Interviewer: This site on a GrpB family protein from Acidobacteriota mixes exposed hydrophobic side chains with glutamates and arginines. A binder has to cover the greasy patches while accommodating the charges beside them.

The target is: MPSAPFEIDWEGLAVAFESRSRQITHFFDRQSGEVIQVLERDAEKHTAMSADPRYASVPKDGGERSRGDLEEFAALCDDPSSRRDLEAALSSADFVAAYRAALLRHPKEEARFFQFKERRARERAQEWLTRIGIAFETGTARSDRR

The starting design, a 67-residue minibinder, is: MSEEERKVFRKYAKILERLVPNEEFLQVAFIIYLLIKYYFRKGLPPQVGEVAEVYIEDYAEESKAEQ

Structure prediction before any mutation:
Amino acid sequence: MPSAPFEIDWEGLAVAFESRSRQITHFFDRQSGEVIQVLERDAEKHTAMSADPRYASVPKDGGERSRGDLEEFAALCDDPSSRRDLEAALSSADFVAAYRAALLRHPKEEARFFQFKERRARERAQEWLTRIGIAFETGTARSDRR
Amino acid sequence: MSEEERKVFRKYAKILERLVPNEEFLQVAFIIYLLIKYYFRKGLPPQVGEVAEVYIEDYAEESKAEQ
Repeated sequence: MPSAPFEIDWEGLAVAFESRSRQITHFFDRQSGEVIQVLERDAEKHTAMSADPRYASVPKDGGERSRGDLEEFAALCDDPSSRRDLEAALSSADFVAAYRAALLRHPKEEARFFQFKERRARERAQEWLTRIGIAFETGTARSDRR
Repeated sequence: MSEEERKVFRKYAKILERLVPNEEFLQVAFIIYLLIKYYFRKGLPPQVGEVAEVYIEDYAEESKAEQ
């Protein structure tokens, strides 16, 4: 019976990718699959974990992909009124604030938006884990990618 | 999301409206959503608040003059 990969902290990885905080560094623990949040002002812990090959620093690139996610979700929206409002928001100079206002006018789409973001965050975490050589299983299918 | 998780999320959404700039709201709200799911799954709901405050403070504009 083969060993399963360790249980990976998908939510912790998602937070790490989405965070734009310069005060928090997120470390992935290669031995446990957990994500550890370390404040930059805790310099001793930050230094120790940065030097320890057990831990991998999770990159902070999710926020820079934010507009792409907004564009994609609007395109997936079936309701014409909601889609029109979301797309119009993207033309604003302050498009994030306008997009939020549009979501508040369409509560069903707001709920779908967070589910969409979670799915995308999981996909980005999987791509990163693959790049650093961590094996994992998807929750819905046994994919044996060689 | 459970009913308990939704209640916590609505609490923080109101806090975010007061403390976080509008242009950061979606990103911080999504982070809070993930923290809630994580800590409720781990059986540690009280820790949502402790961790959420770090992110909220980081995204809030702390432009007040230093004493």

How do they meet?

Designer: The binder's second helix makes most of the contact, flanked by its first and third. The structures are predictions, and every shift in binding is a computational model's estimate, not a measurement. Each change is compared with the current lead, initially the starting design.

Interviewer: The first trial is Y55N, in the binder's third helix. What happens?

Designer: Y55 lies against target V15, I24, H26 and Q37, hydrogen bonding to H26 and Q37. With asparagine, predicted affinity falls. N55 only grazes target I24, probably because it is too short to span the gap the ring fills.

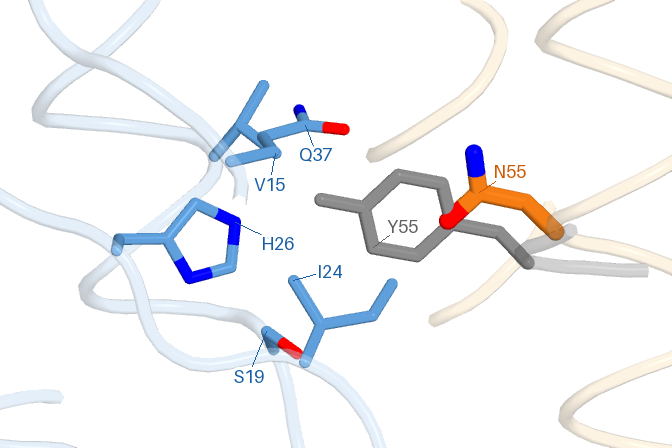
Binder change Y55N, with the old side chain gray, the new one orange, and target V15, S19, I24, H26 and Q37 blue. In every panel, a dashed line is a polar contact in that particular model; the text counts only contacts that most of the models share.

Interviewer: What about E23L, in the second helix?

Designer: Binder E23 sits near target D94, negative beside negative. The change comes out far behind in the prediction. No reliable bound arrangement emerges, so contacts cannot explain why removing an apparent repulsion goes so badly.

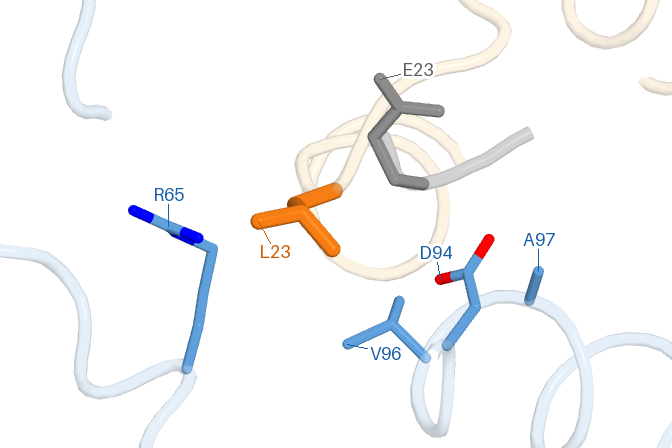
Binder change E23L beside target R65, D94, V96 and A97.

Interviewer: And Q27S, a turn further along?

Designer: Binder Q27 hydrogen bonds to the target's E18 backbone and to R20, which it also rests against. Predicted binding is about the same, so the current lead stays. Serine bonds to target E18 and gives up R20, suggesting that the hydrogen bond to that arginine is dispensable.

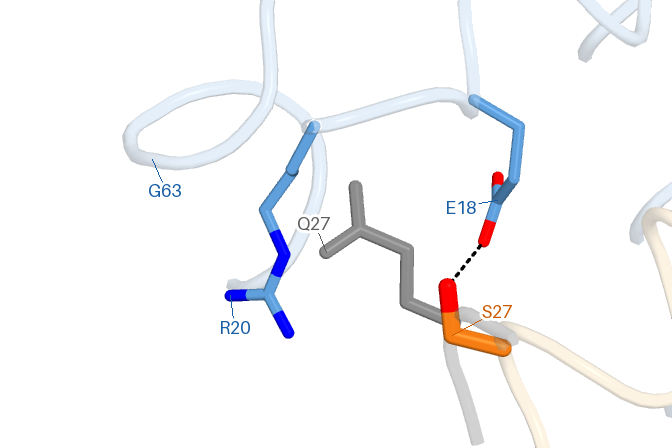
Binder change Q27S with target E18, R20 and G63.

Interviewer: How does Y38H fare?

Designer: Y38, late in the binder's second helix, touches target D9 and E11. The score is essentially level, and the change is not kept. Histidine retains only E11, so the tyrosine's reach to D9 may add little.

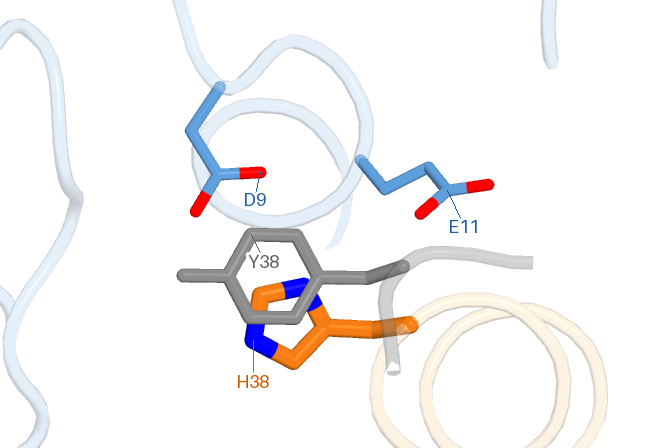
Binder change Y38H near target D9 and E11.

Interviewer: What does I31F do in the middle of that helix?

Designer: Binder I31 nestles against target V15, E18 and S19. The modelled interface deteriorates. Phenylalanine meets the same residues, but despite some new contacts elsewhere, binder Y55 loses its contact with target V15 and its hydrogen bond to Q37. The bulkier ring may unsettle its neighbours.

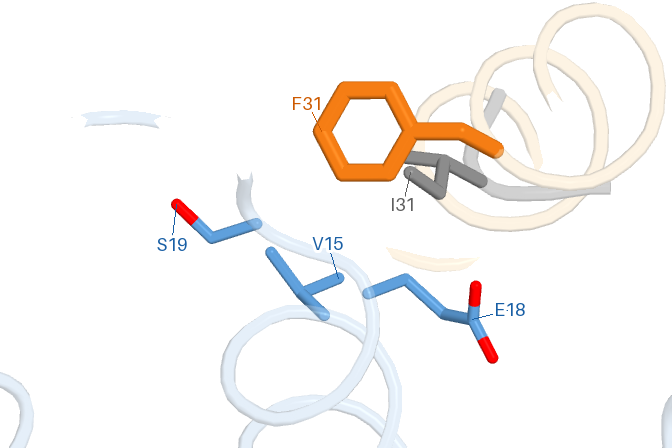
Binder change I31F with target V15, E18 and S19.

Interviewer: And Y33Q, on the same helix?

Designer: Binder Y33 leans on target F114 and hydrogen bonds to E118. This variant is inferior by the score. Glutamine still touches F114 but lacks the hydrogen bond, and binder F9 loses F114. Tyrosine probably suits this spot by offering a ring to the aromatic neighbour and a hydroxyl to the acidic one.

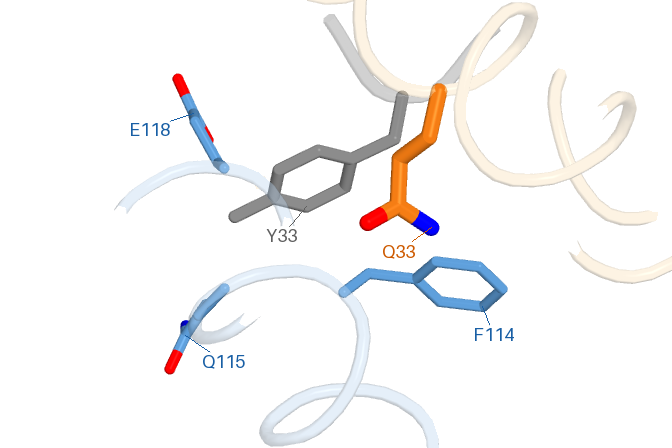
Binder change Y33Q beside target F114, Q115 and E118.

Interviewer: What comes of F9V, in the first helix?

Designer: Binder F9 also contacts target F114. Valine is predicted to diminish binding. It makes no lasting target contact, and binder Y33 loses its bond to target E118. The larger ring seems to help organize an aromatic cluster here.

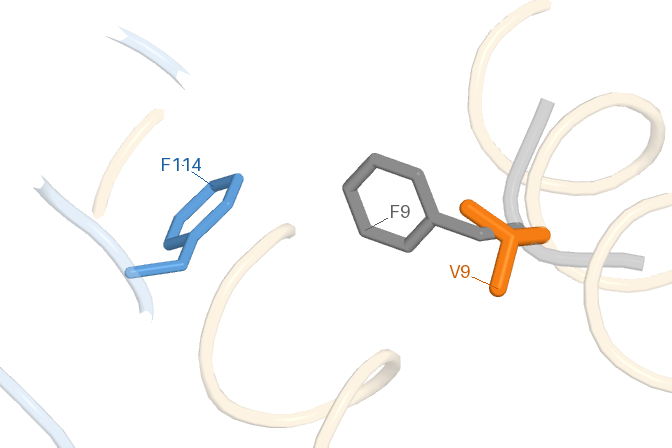
Binder change F9V with target F114.

Interviewer: Back in the second helix, what about A29V?

Designer: The methyl group of binder A29 sits against target F114. Predicted affinity drops. Valine keeps that contact, but binder F30 loses target A121, and binder Q27 loses target R20. The extra bulk may wedge the helix away from the surface.

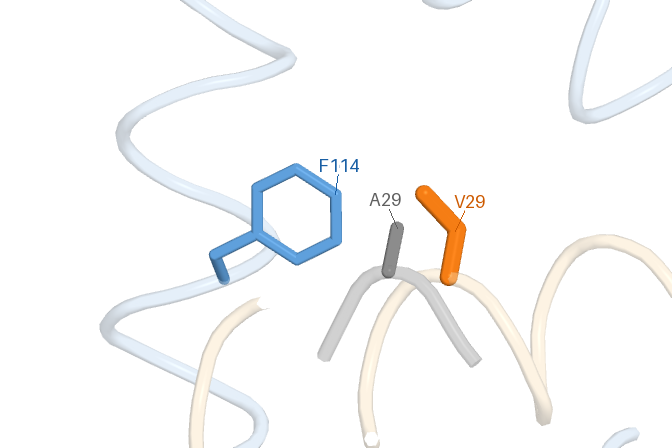
Binder change A29V next to target F114.

Interviewer: And next door, F30M?

Designer: Binder F30 lies among target E18, F114, K117, E118 and A121. Methionine comes out behind in the prediction. It reaches all of them except A121. Glutamate and lysine have hydrocarbon stems beneath their charges, and a broad, rigid ring probably covers these better than a flexible chain does.

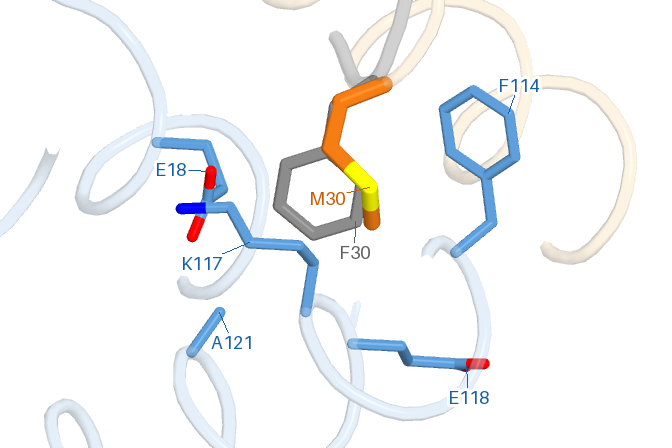
Binder change F30M among target E18, F114, K117, E118 and A121.

Interviewer: How does the trial of L35M go?

Designer: L35, also in the binder's second helix, only brushes target V15. The modelled interface worsens. Methionine is just as marginal a contact, while binder Y55 trades packing against target Q37 for S21, and binder E62 gains a salt bridge to target R20. These shifts give no clear explanation.

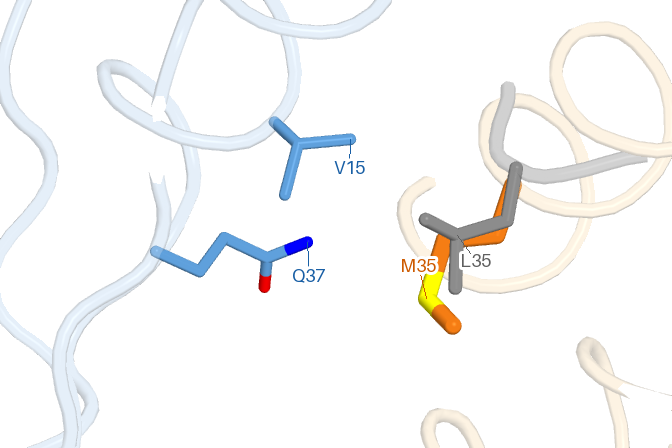
Binder change L35M with target V15 and Q37.

Interviewer: What about D58L, in the third helix?

Designer: Binder D58 touches and hydrogen bonds to S21 and Q23 in a target loop. The change is predicted to boost binding, and this design becomes the current lead. Leucine stays against both residues and reaches target I24, while binder E62 gains contact and a hydrogen bond with target S21. Leucine probably extends the hydrophobic patch around binder Y55 and avoids the cost of partly burying a charge.

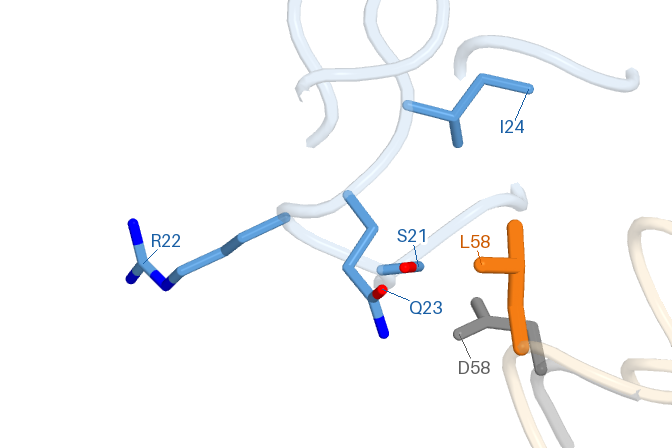
Binder change D58L beside target S21, R22, Q23 and I24.

Interviewer: With that in place, what does Q27M do?

Designer: Binder Q27 still has its hydrogen bonds to the target's E18 backbone and R20. Predicted affinity rises, so Q27M joins D58L in the current lead. Methionine lies along target E18 and R20. Binder Y59 gains contact with target S21 and a bond to its backbone, as binder E62 loses its bond to that serine. Since serine at position 27 makes little difference, nonpolar coverage seems worth more here than glutamine's hydrogen bonds.

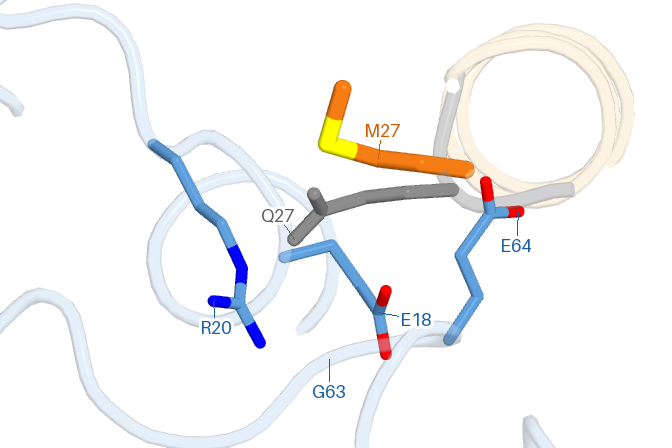
Binder change Q27M with target E18, R20, G63 and E64.

Interviewer: How does F30N fare?

Designer: The ring of binder F30 remains among target E18, F114, K117, E118 and A121. Predicted affinity falls sharply. Asparagine hydrogen bonds to E18 and touches F114 and K117, but misses E118 and A121. Binder Y33 also loses target E118, and binder I31 loses target V15. Together with F30M, this suggests that the hollow needs filling, and a hydrogen bond is a poor substitute.

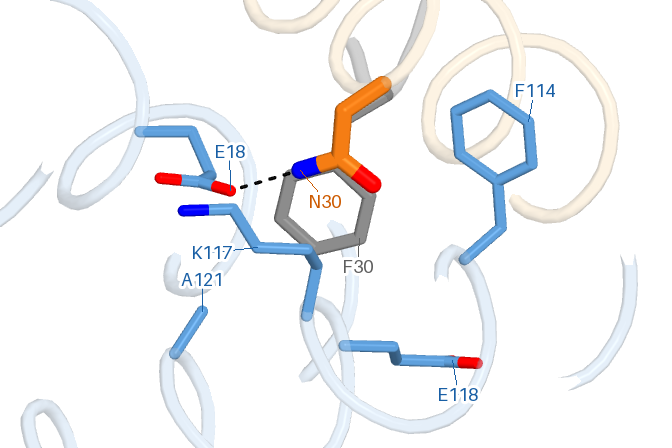
Binder change F30N among target E18, F114, K117, E118 and A121.

Interviewer: And E62S, in the fourth helix?

Designer: In the current lead, binder E62 merely skims target Q23. The prediction hardly moves, and glutamate stays. Serine finds no consistent partner on the target, as might be expected of a peripheral position.

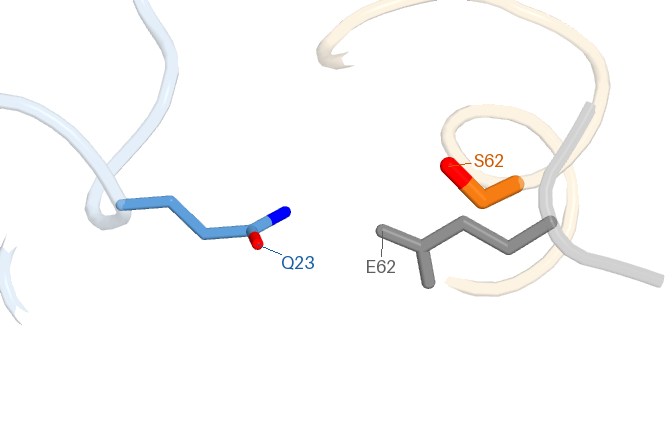
Binder change E62S near target Q23.

Interviewer: What happens with Y55H?

Designer: Binder Y55 now rests against target V15, I24 and H26, hydrogen bonding to H26. Histidine is far inferior by the score. It forms a hydrogen bond to target Q37 but loses the tyrosine's packing. As with asparagine, a smaller, more polar side chain apparently cannot cover this patch.

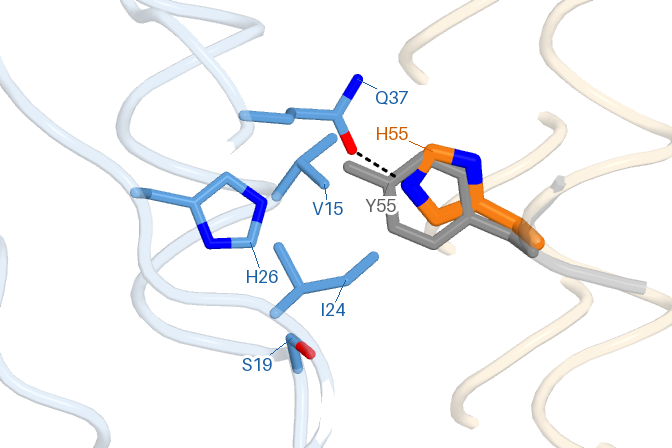
Binder change Y55H with target V15, S19, I24, H26 and Q37.

Interviewer: And L26I, early in the second helix?

Designer: Binder L26 tucks against target V96, Y99 and R100. Its isomer comes out behind in the prediction. Isoleucine keeps V96 and Y99 but exchanges R100 for F113, and binder Y55 loses its packing against target H26. Size is unchanged, so branching closer to the backbone probably fits less well.

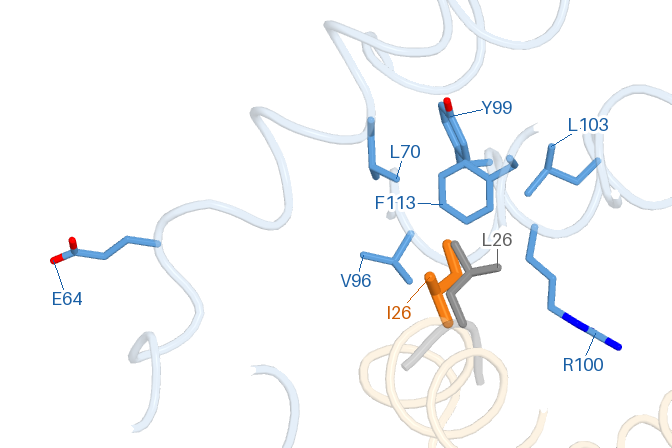
Binder change L26I with target residues including V96, Y99, R100 and F113.

Interviewer: Which design is best overall?

Designer: The one carrying D58L and Q27M. It comes out far ahead of the start in the prediction, and its interface is modelled with confidence.

Its sequence is: MSEEERKVFRKYAKILERLVPNEEFLMVAFIIYLLIKYYFRKGLPPQVGEVAEVYIELYAEESKAEQ

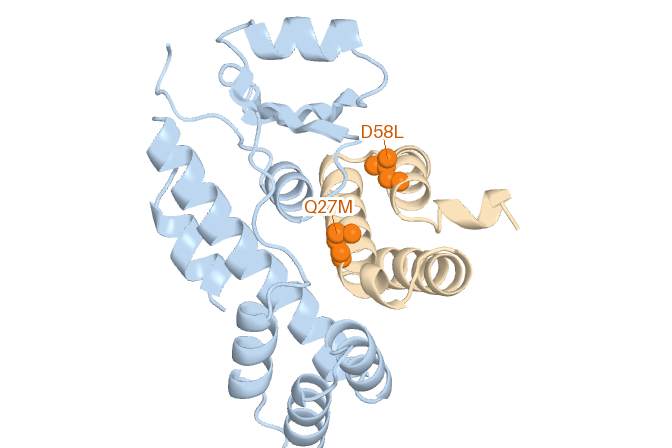
The whole final complex, with the target pale blue, the binder pale orange, and the changed binder side chains M27 and L58 as orange spheres.

Interviewer: So what does this target want from a binder?

Designer: The predictions favor well-fitted nonpolar surfaces, even beside charged residues. Binder F30 and Y55 appear to be the anchors: a phenyl ring between target E18 and the helix bearing F114, and a tyrosine across target V15, I24 and H26. Around target F114, they favor the binder's aromatic F9 and Y33 with a small A29. Shape matters at binder positions 26 and 31, where leucine is preferred to isoleucine and isoleucine to phenylalanine, respectively.

Predicted binding gains from methionine at binder position 27, along target E18 and R20, and leucine at 58, beside target Q23 and I24. The final model also has salt bridges from binder E17 to target R100, binder K37 to target E118, and binder R41 and K42 to the target's acidic E7 and E11 region, though no trial tests them.

Binder positions 38 and 62 tolerate the substitutions tried. The predictions argue against shrinking the anchors to polar residues, crowding the snug positions, or assuming that a residue with little useful contact, such as binder E23 or L35, is free to change.